Substitutions in a minibinder against a Streptomyces DUF3168 protein

The target was a DUF3168 domain-containing protein from Streptomyces, or possibly one domain of it.

Target sequence: MADLYALELALTLDASTPEPVLALIRDHMEPYAEDGEADSDGDEWVPPPFKVLAERGPAYRVGGECTAVLTRTPVGWTLTARQEIHAENLPDAEHFLEALTPHLPTPEAPLGTLRFYEDPAPQPITADASGAVRLEW

Starting binder: NSSYYYRQALRMLSEARRALRQGADEEQLQEIAQQLLEAFREAIEALLGDDDDEEDEERARRLYYFLRAVYHEIMGKDDEQFREFKAWFRSLQ

Predicted complex (target, then binder):
Amino acid sequence: MADLYALELALTLDASTPEPVLALIRDHMEPYAEDGEADSDGDEWVPPPFKVLAERGPAYRVGGECTAVLTRTPVGWTLTARQEIHAENLPDAEHFLEALTPHLPTPEAPLGTLRFYEDPAPQPITADASGAVRLEW
Amino acid sequence: NSSYYYRQALRMLSEARRALRQGADEEQLQEIAQQLLEAFREAIEALLGDDDDEEDEERARRLYYFLRAVYHEIMGKDDEQFREFKAWFRSLQ
Repeated sequence: MADLYALELALTLDASTPEPVLALIRDHMEPYAEDGEADSDGDEWVPPPFKVLAERGPAYRVGGECTAVLTRTPVGWTLTARQEIHAENLPDAEHFLEALTPHLPTPEAPLGTLRFYEDPAPQPITADASGAVRLEW
Repeated sequence: NSSYYYRQALRMLSEARRALRQGADEEQLQEIAQQLLEAFREAIEALLGDDDDEEDEERARRLYYFLRAVYHEIMGKDDEQFREFKAWFRSLQ
């Protein structure tokens, strides 16, 4: 059973966004490293860190193309992305998005949407007053 | 329903990771660690029911590894309760 979600990001970050945050975004855009953890057949195997923005090309179930673009603008940065993410990796996606929320132009600024591949309507992604992001799955 | 328990385990995992990021105290983390064991046991049992679905077995193994990573961060690698959980999980394989 495929538990696949479309994550669509369309957000702006302040010009003051620290370089470590920009580096984090770029790291999530890079393809997965080869298995750099313990042997995948062993007791001590550890899942590799999930790269939230690394998928490219046609999506398997959610439709459209997977992409991610970070662009400098006169007022800061824009991040637009479409990603097909398995439910098991949504906690990592939440964690990634929470690193961005301090740098949104306003606390209520929307981050994007999440949609289960079988659902017709996406759900908006927002942060709460503490900056936490809770994706709906 | 296996989907319900699977989603609950992932939500608990997300909350545990958030608690670690936010610097929850040891008592809070220990309570979260216990809740993780229960949630993941339920999810794995639901996935592995009576069927021989290879996909569900792979999902259960992946849940086990996600749990192990977070649980070890909270409680350390030599925790007795996790050794018991591991033995139980291996008895299902």

Every structure and binding effect described here was computed, and none was observed in an experiment.

1. We began in the binder's first helix, with L to H at position 10 and L to M at position 13. L10 had rested against the target's A87, E88 and W137, and L13 against its P91. With these substitutions, predicted binding weakened sharply, and the mutant had no reliable placement. Polar histidine may have suited that largely nonpolar patch poorly, though the two effects could not be separated.

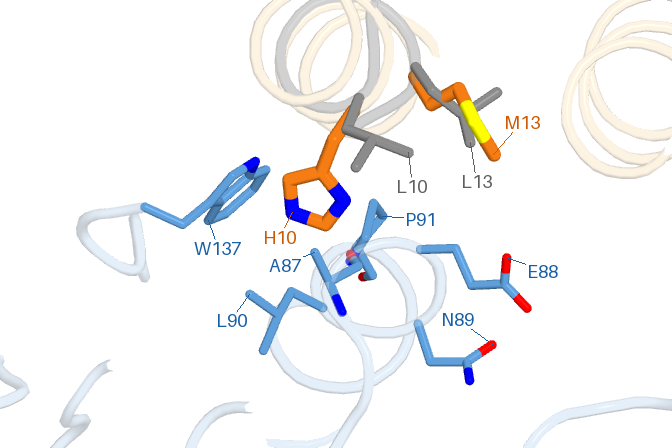
L10H and L13M overlaid on the earlier pose near A87, E88, P91 and W137, with old side chains gray, new ones orange and target residues blue. Throughout, dashed lines are the polar contacts of just the one model drawn; the text follows the consensus of the predictions, so the two can differ.

2. Next came E to Y at position 58, in the third helix, where glutamate had no lasting contact with the target. This mutant was predicted to bind far less strongly than its parent, the best design so far. No clear binding mode emerged, a result the contacts did not explain.

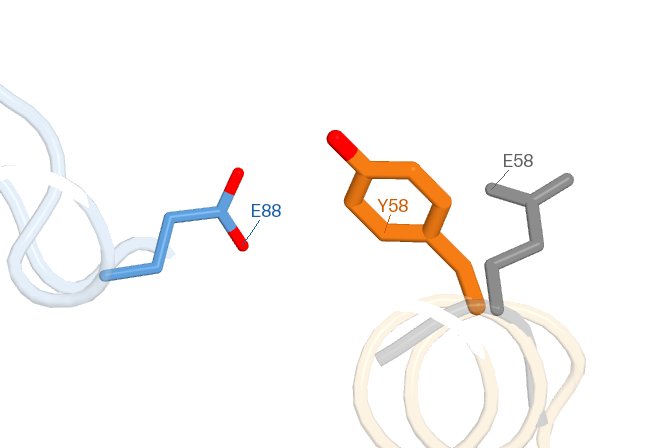
E58Y overlaid on the parent's pose, beside target E88.

3. Mutant 3 combined R to K at position 68 with K to R at position 86, in the fourth helix. R68 had hydrogen-bonded to the backbone of the target's D43 and W45 and leaned on D43 and E44, while K86 paired with D43. The exchange weakened predicted binding. K68 kept those hydrogen bonds and added one to G42, but left E44; R86 kept the salt bridge. Preserving charge was apparently not enough along this loop.

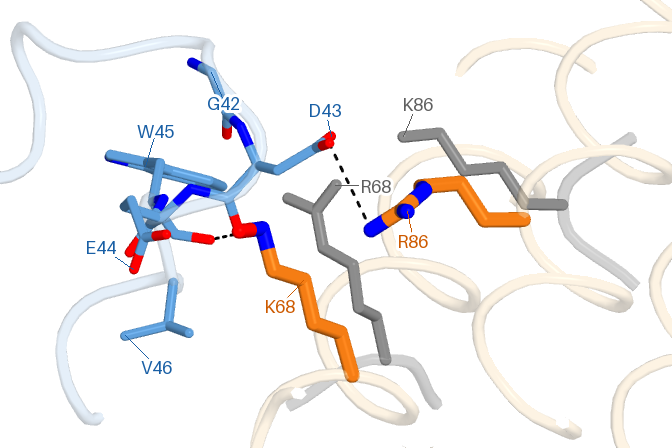
R68K and K86R beside the target loop from G42 to V46.

4. We then looked at R to S at position 21 and R to E at position 59. R21 had engaged the target's H95 and E98, and R59 its D3 and the backbone of M1. The prediction was greatly reduced binding, without a dependable pose. Removing two positive charges from acidic partners, and reversing one, plausibly accounted for it.

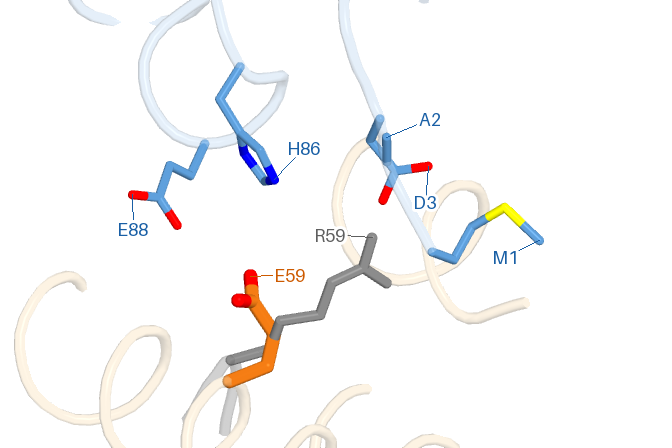
R59E overlaid on the parent's pose, near target M1, D3 and E88.

5. We tried M in place of R at position 68, the arginine that held the target's D43–W45 backbone. Binding dropped, per the model. Methionine only grazed E44, W45 and V46. Its side chain cannot donate hydrogen bonds, which suggested that this loop needed a donor more than a long, greasy group.

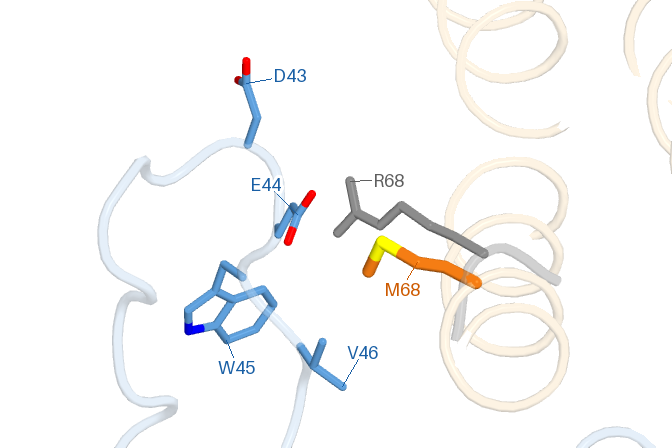
R68M beside target D43, E44, W45 and V46.

6. Mutant 6 changed R to K at position 59, where arginine had contacted the target's D3 and M1 backbone. With lysine, predicted binding improved, and this became the parent. K59 retained the D3 salt bridge but gave up the bond to M1. The smaller charged tip may have fitted better, although the contacts alone showed no reason for a gain.

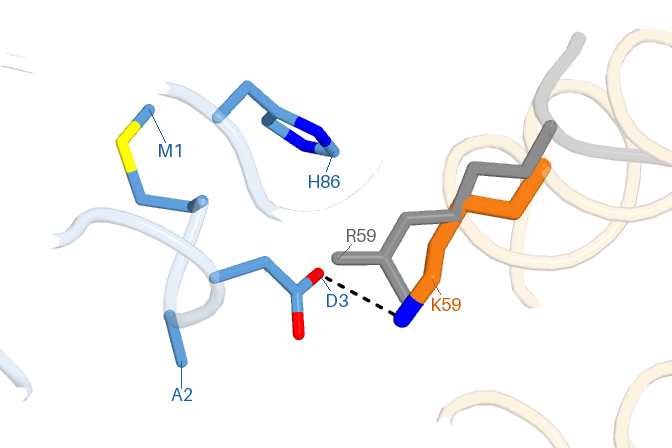
R59K with target M1, A2, D3 and H86.

7. Next were R to M at position 18 and K back to R at position 59, opposite the target's D3. R18 had bridged the target's E94 and E98, bonded to the V133 backbone, and lain against A132 and R134. This mutant was expected to bind much less strongly, and its position was uncertain. Since the reversal merely undid the previous gain, losing the R18 network was likely the larger cost.

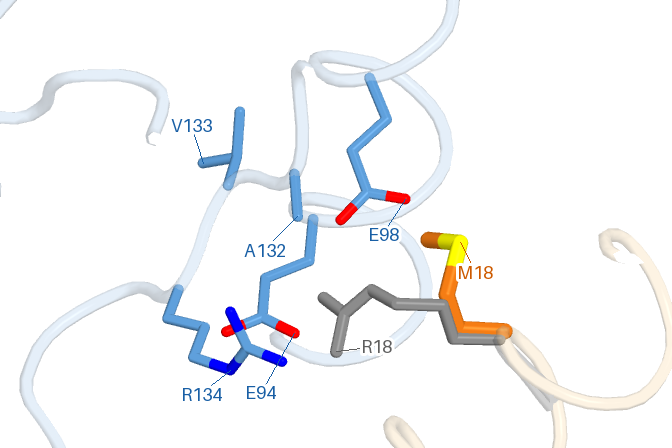
R18M overlaid on the parent's pose, among target E94, E98 and A132–R134.

8. Mutant 8 carried L to R at position 10, facing the target's A87, E88 and W137, and R to E at position 18, facing its E94 and E98. These substitutions severely weakened predicted binding and left no trustworthy complex. Either could have been responsible: one put a charge into a packing site, and the other set an acid against two acids.

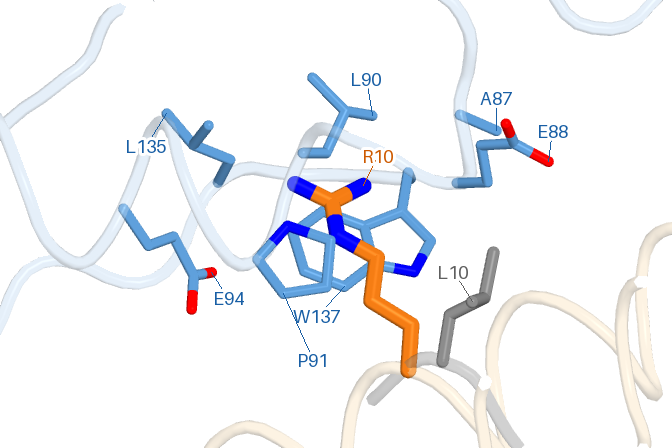
L10R overlaid on the parent's pose, near target A87, E88, P91 and W137.

9. We looked at E to R at position 15 with F to L at position 66. E15 had paired with the target's R134, and F66 had nestled against its P47 and E88. The forecast was a large loss of binding, with no convincing arrangement. R15 would have faced a like charge, and leucine lacks a flat ring to lay against proline, so both were suspects.

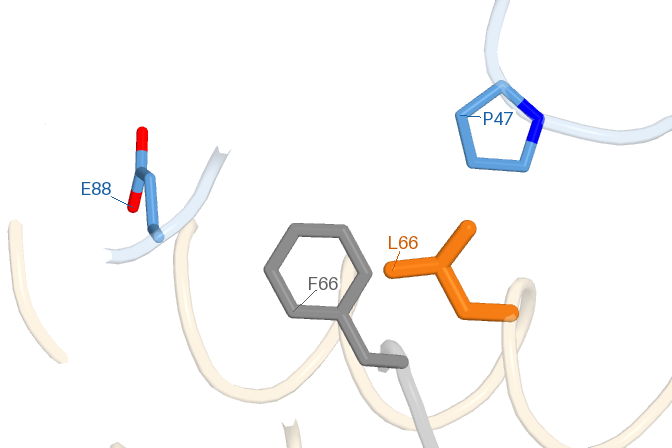
F66L beside target P47 and E88.

10. We tried S to E at position 14 with H to N at position 72. S14 had sat against the target's P91 and hydrogen-bonded to its E94; H72 only brushed its D43. Modelled binding fell steeply, and the binder found no settled position. A larger, negative side chain next to E94 seemed the likelier cause, though it was not tested alone.

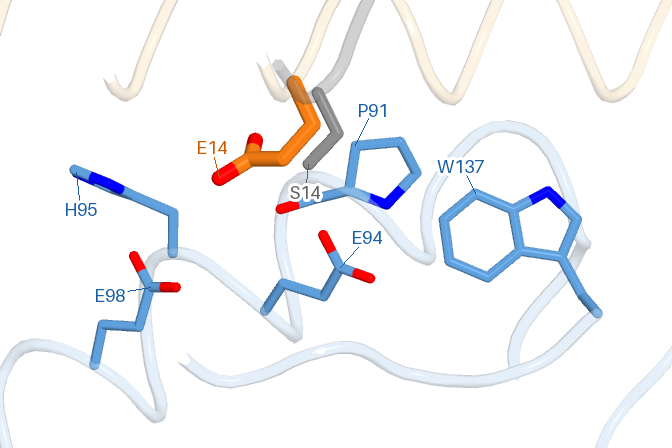
S14E among target P91, E94, H95, E98 and W137.

11. Mutant 11 paired R to K at position 7, which lay along the target's W137, with R to Q at position 18, which bridged its E94 and E98. With this pair, predicted binding weakened greatly, and no pose was credible. Glutamine can form hydrogen bonds but not salt bridges, so the result again suggested a need for positive charge at 18, without clearing K7.

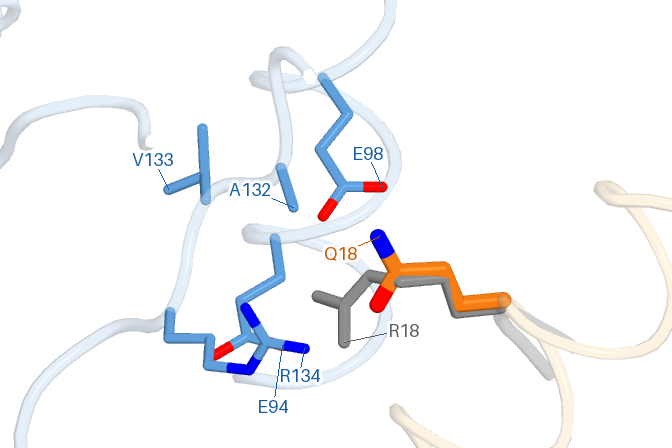
R18Q overlaid on the parent's pose, among target E94, E98 and A132–R134.

12. Next came R to L at position 21, giving up the arginine at the target's H95 and E98, and E to Y at position 58, which had no stable partner. The mutant was computed to bind far less strongly and could not be placed reliably. Because Y58 alone had done similar damage, this told us little about L21.

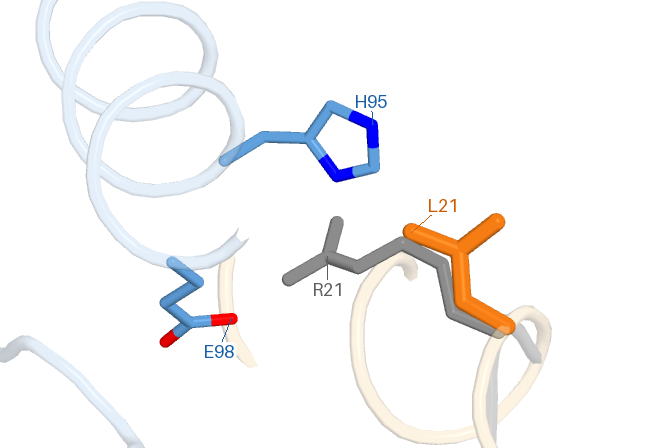
R21L overlaid on the parent's pose, beside target H95 and E98.

13. Mutant 13 had L to Y at position 13 and R to K at position 90. In the parent, L13 scarcely reached the target's P91, and R90, in the fourth helix, had no persistent contact. The substitutions strengthened predicted binding, and both were carried forward. Y13 settled against P91, K90 skimmed D43, and the binder's S14 and R17 gained contacts with the target's H95. The aromatic ring may have seated the first helix better, but its share was not isolated.

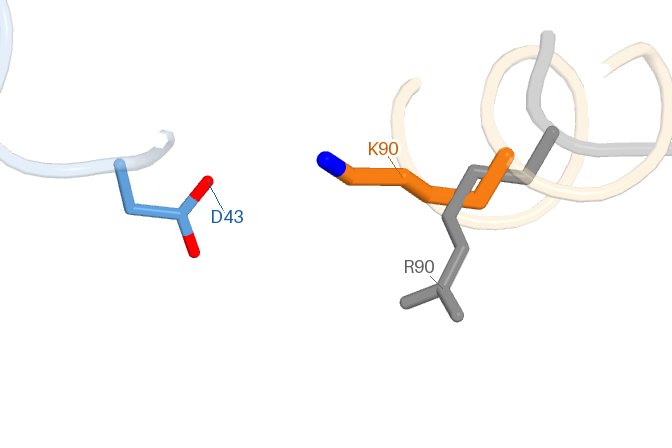
R90K beside target D43.

14. We looked at R to H at position 7 and A to I at position 69. R7 had packed against the target's W137 and bonded to it through the binder's backbone; A69 just touched its P47. The model called for much weaker binding and gave no firm pose. Histidine may have fitted W137 poorly, or branched isoleucine may have crowded P47.

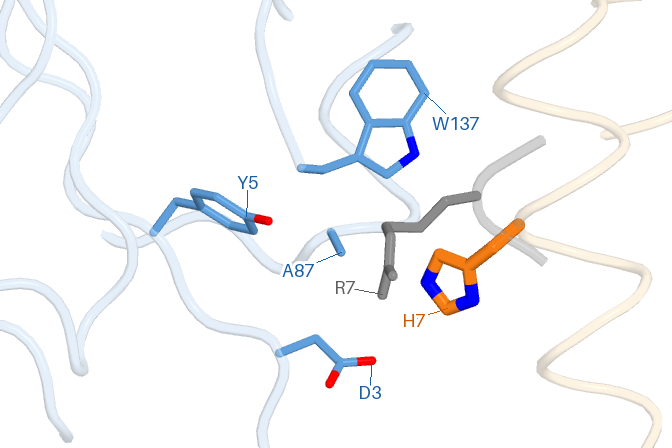
R7H near target D3, Y5, A87 and W137.

15. We tried R to L at position 7, against the target's W137, and R to K at position 68, which held its D43 and W45. Binding held about steady, per the model, and the parent stayed. L7 preserved both the packing and the backbone bond, suggesting that charge was dispensable there. K68 kept only a bond to the D43 backbone, while the binder's Y6 gained one to the target's E88. Gains and losses may have cancelled.

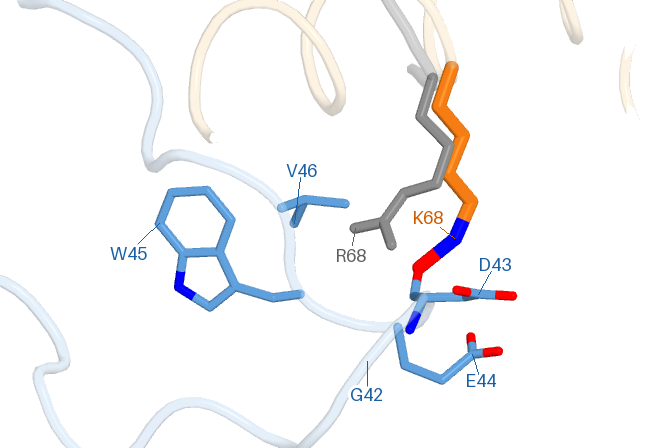
R68K beside the target loop from G42 to V46.

16. Mutant 16 changed R to E at position 21, opposite the target's H95 and E98, and R to Y at position 62, where arginine had packed and formed a salt bridge with its E88. With these changes, predicted binding weakened drastically, leaving the pose undetermined. Repulsion between E21 and E98 was a reasonable explanation, though the bulky tyrosine could also have contributed.

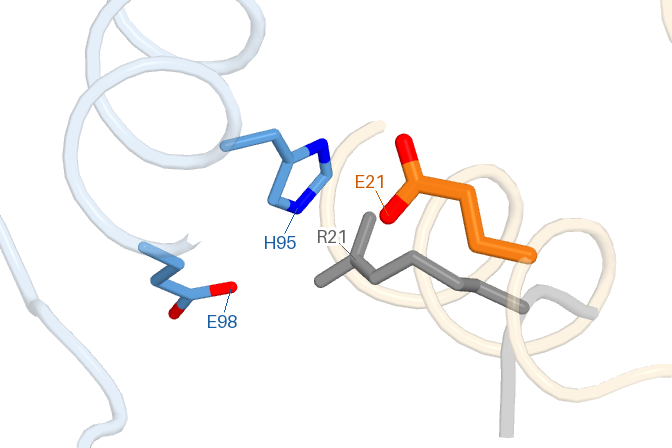
R21E beside target H95 and E98.

17. Next were Q to R at position 22, which had no regular target contact, and R to M at position 62, the partner of the target's E88. This mutant was predicted to bind more strongly, and it became the parent. R22 formed a salt bridge with the target's E98 and hydrogen bonds with S130. M62 packed against P47 instead of E88, which now bonded to the binder's Y6. Either substitution could have helped, but the salt bridge at 62 was apparently replaceable.

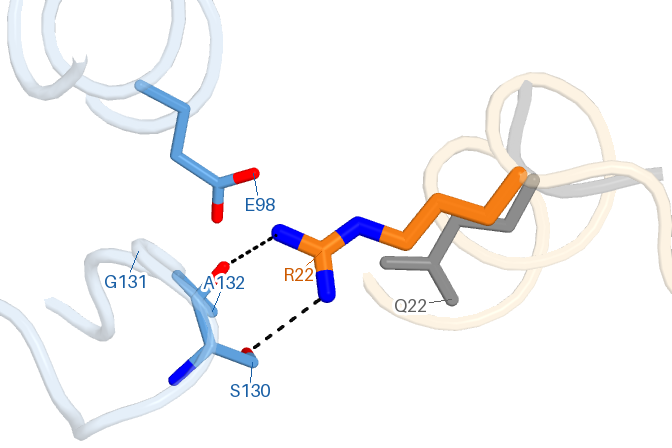
Q22R with target E98, S130, G131 and A132.

18. Mutant 18 carried S to T at position 14 and F to N at position 66. S14 had contacted the target's P91, E94 and H95, and F66 its P47 and E88. The substitutions greatly weakened predicted binding. T14 made only glancing contacts, and N66 bonded to the E88 backbone but left P47. The binder's R7 and R11 also lost polar contacts, while Y6 and Y13 gained some contact. Threonine's extra methyl may have shifted the helix, and losing the ring at 66 probably cost packing.

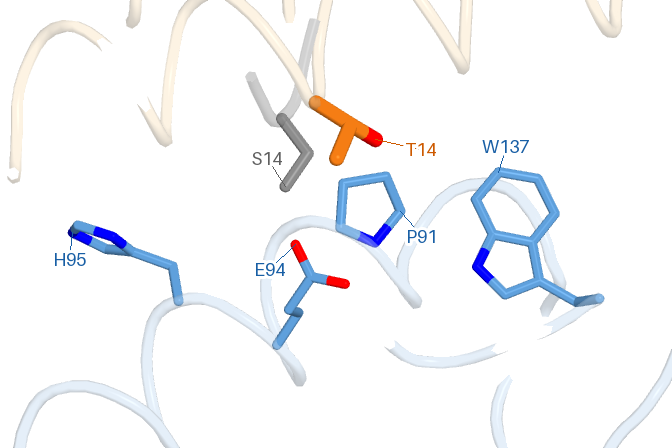
S14T among target P91, E94, H95 and W137.

The best design was therefore mutant 17, carrying Y13, R22, K59, M62 and K90. It was predicted to bind far better than the starting design, with a confidently modelled interface.

Final binder: NSSYYYRQALRMYSEARRALRRGADEEQLQEIAQQLLEAFREAIEALLGDDDDEEDEEKARMLYYFLRAVYHEIMGKDDEQFREFKAWFKSLQ

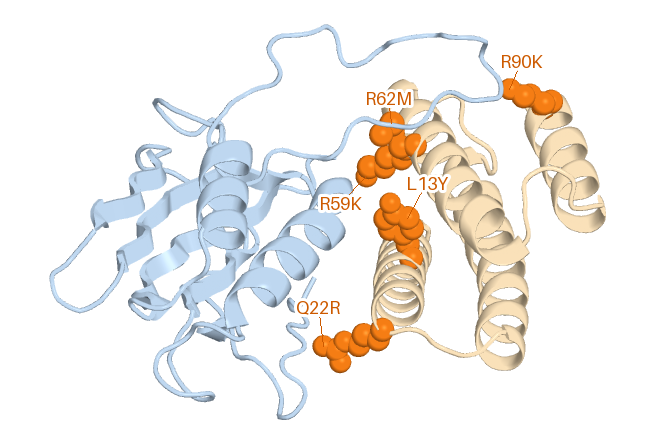
The final complex, with the target pale blue, the binder pale orange and side chains that differ from the start as orange spheres.

So what did this target want? The predictions favored a first helix with positive side chains at 17, 18, 21 and 22, facing the target's acidic D92, E94 and E98, and with E15 opposite its R134. They also favored close packing: leucine at 10 and arginine or leucine at 7 against W137, with tyrosine at 13 and a small serine at 14 against P91.

Elsewhere on the binder, they favored lysine at 59 for the target's D3, and M62, Y65 and F66 around its P47. A hydrogen-bond donor at 68, preferably arginine, held the D43–W45 loop, supported by K86.

The predictions argued against acids facing acids, removing the charge at 18, polar groups at 10, larger residues at 14, losing the ring at 66, and tyrosine at 58. Most of these preferences came from paired substitutions, so they were firmest where a position was changed alone, at 58, 59 and 68.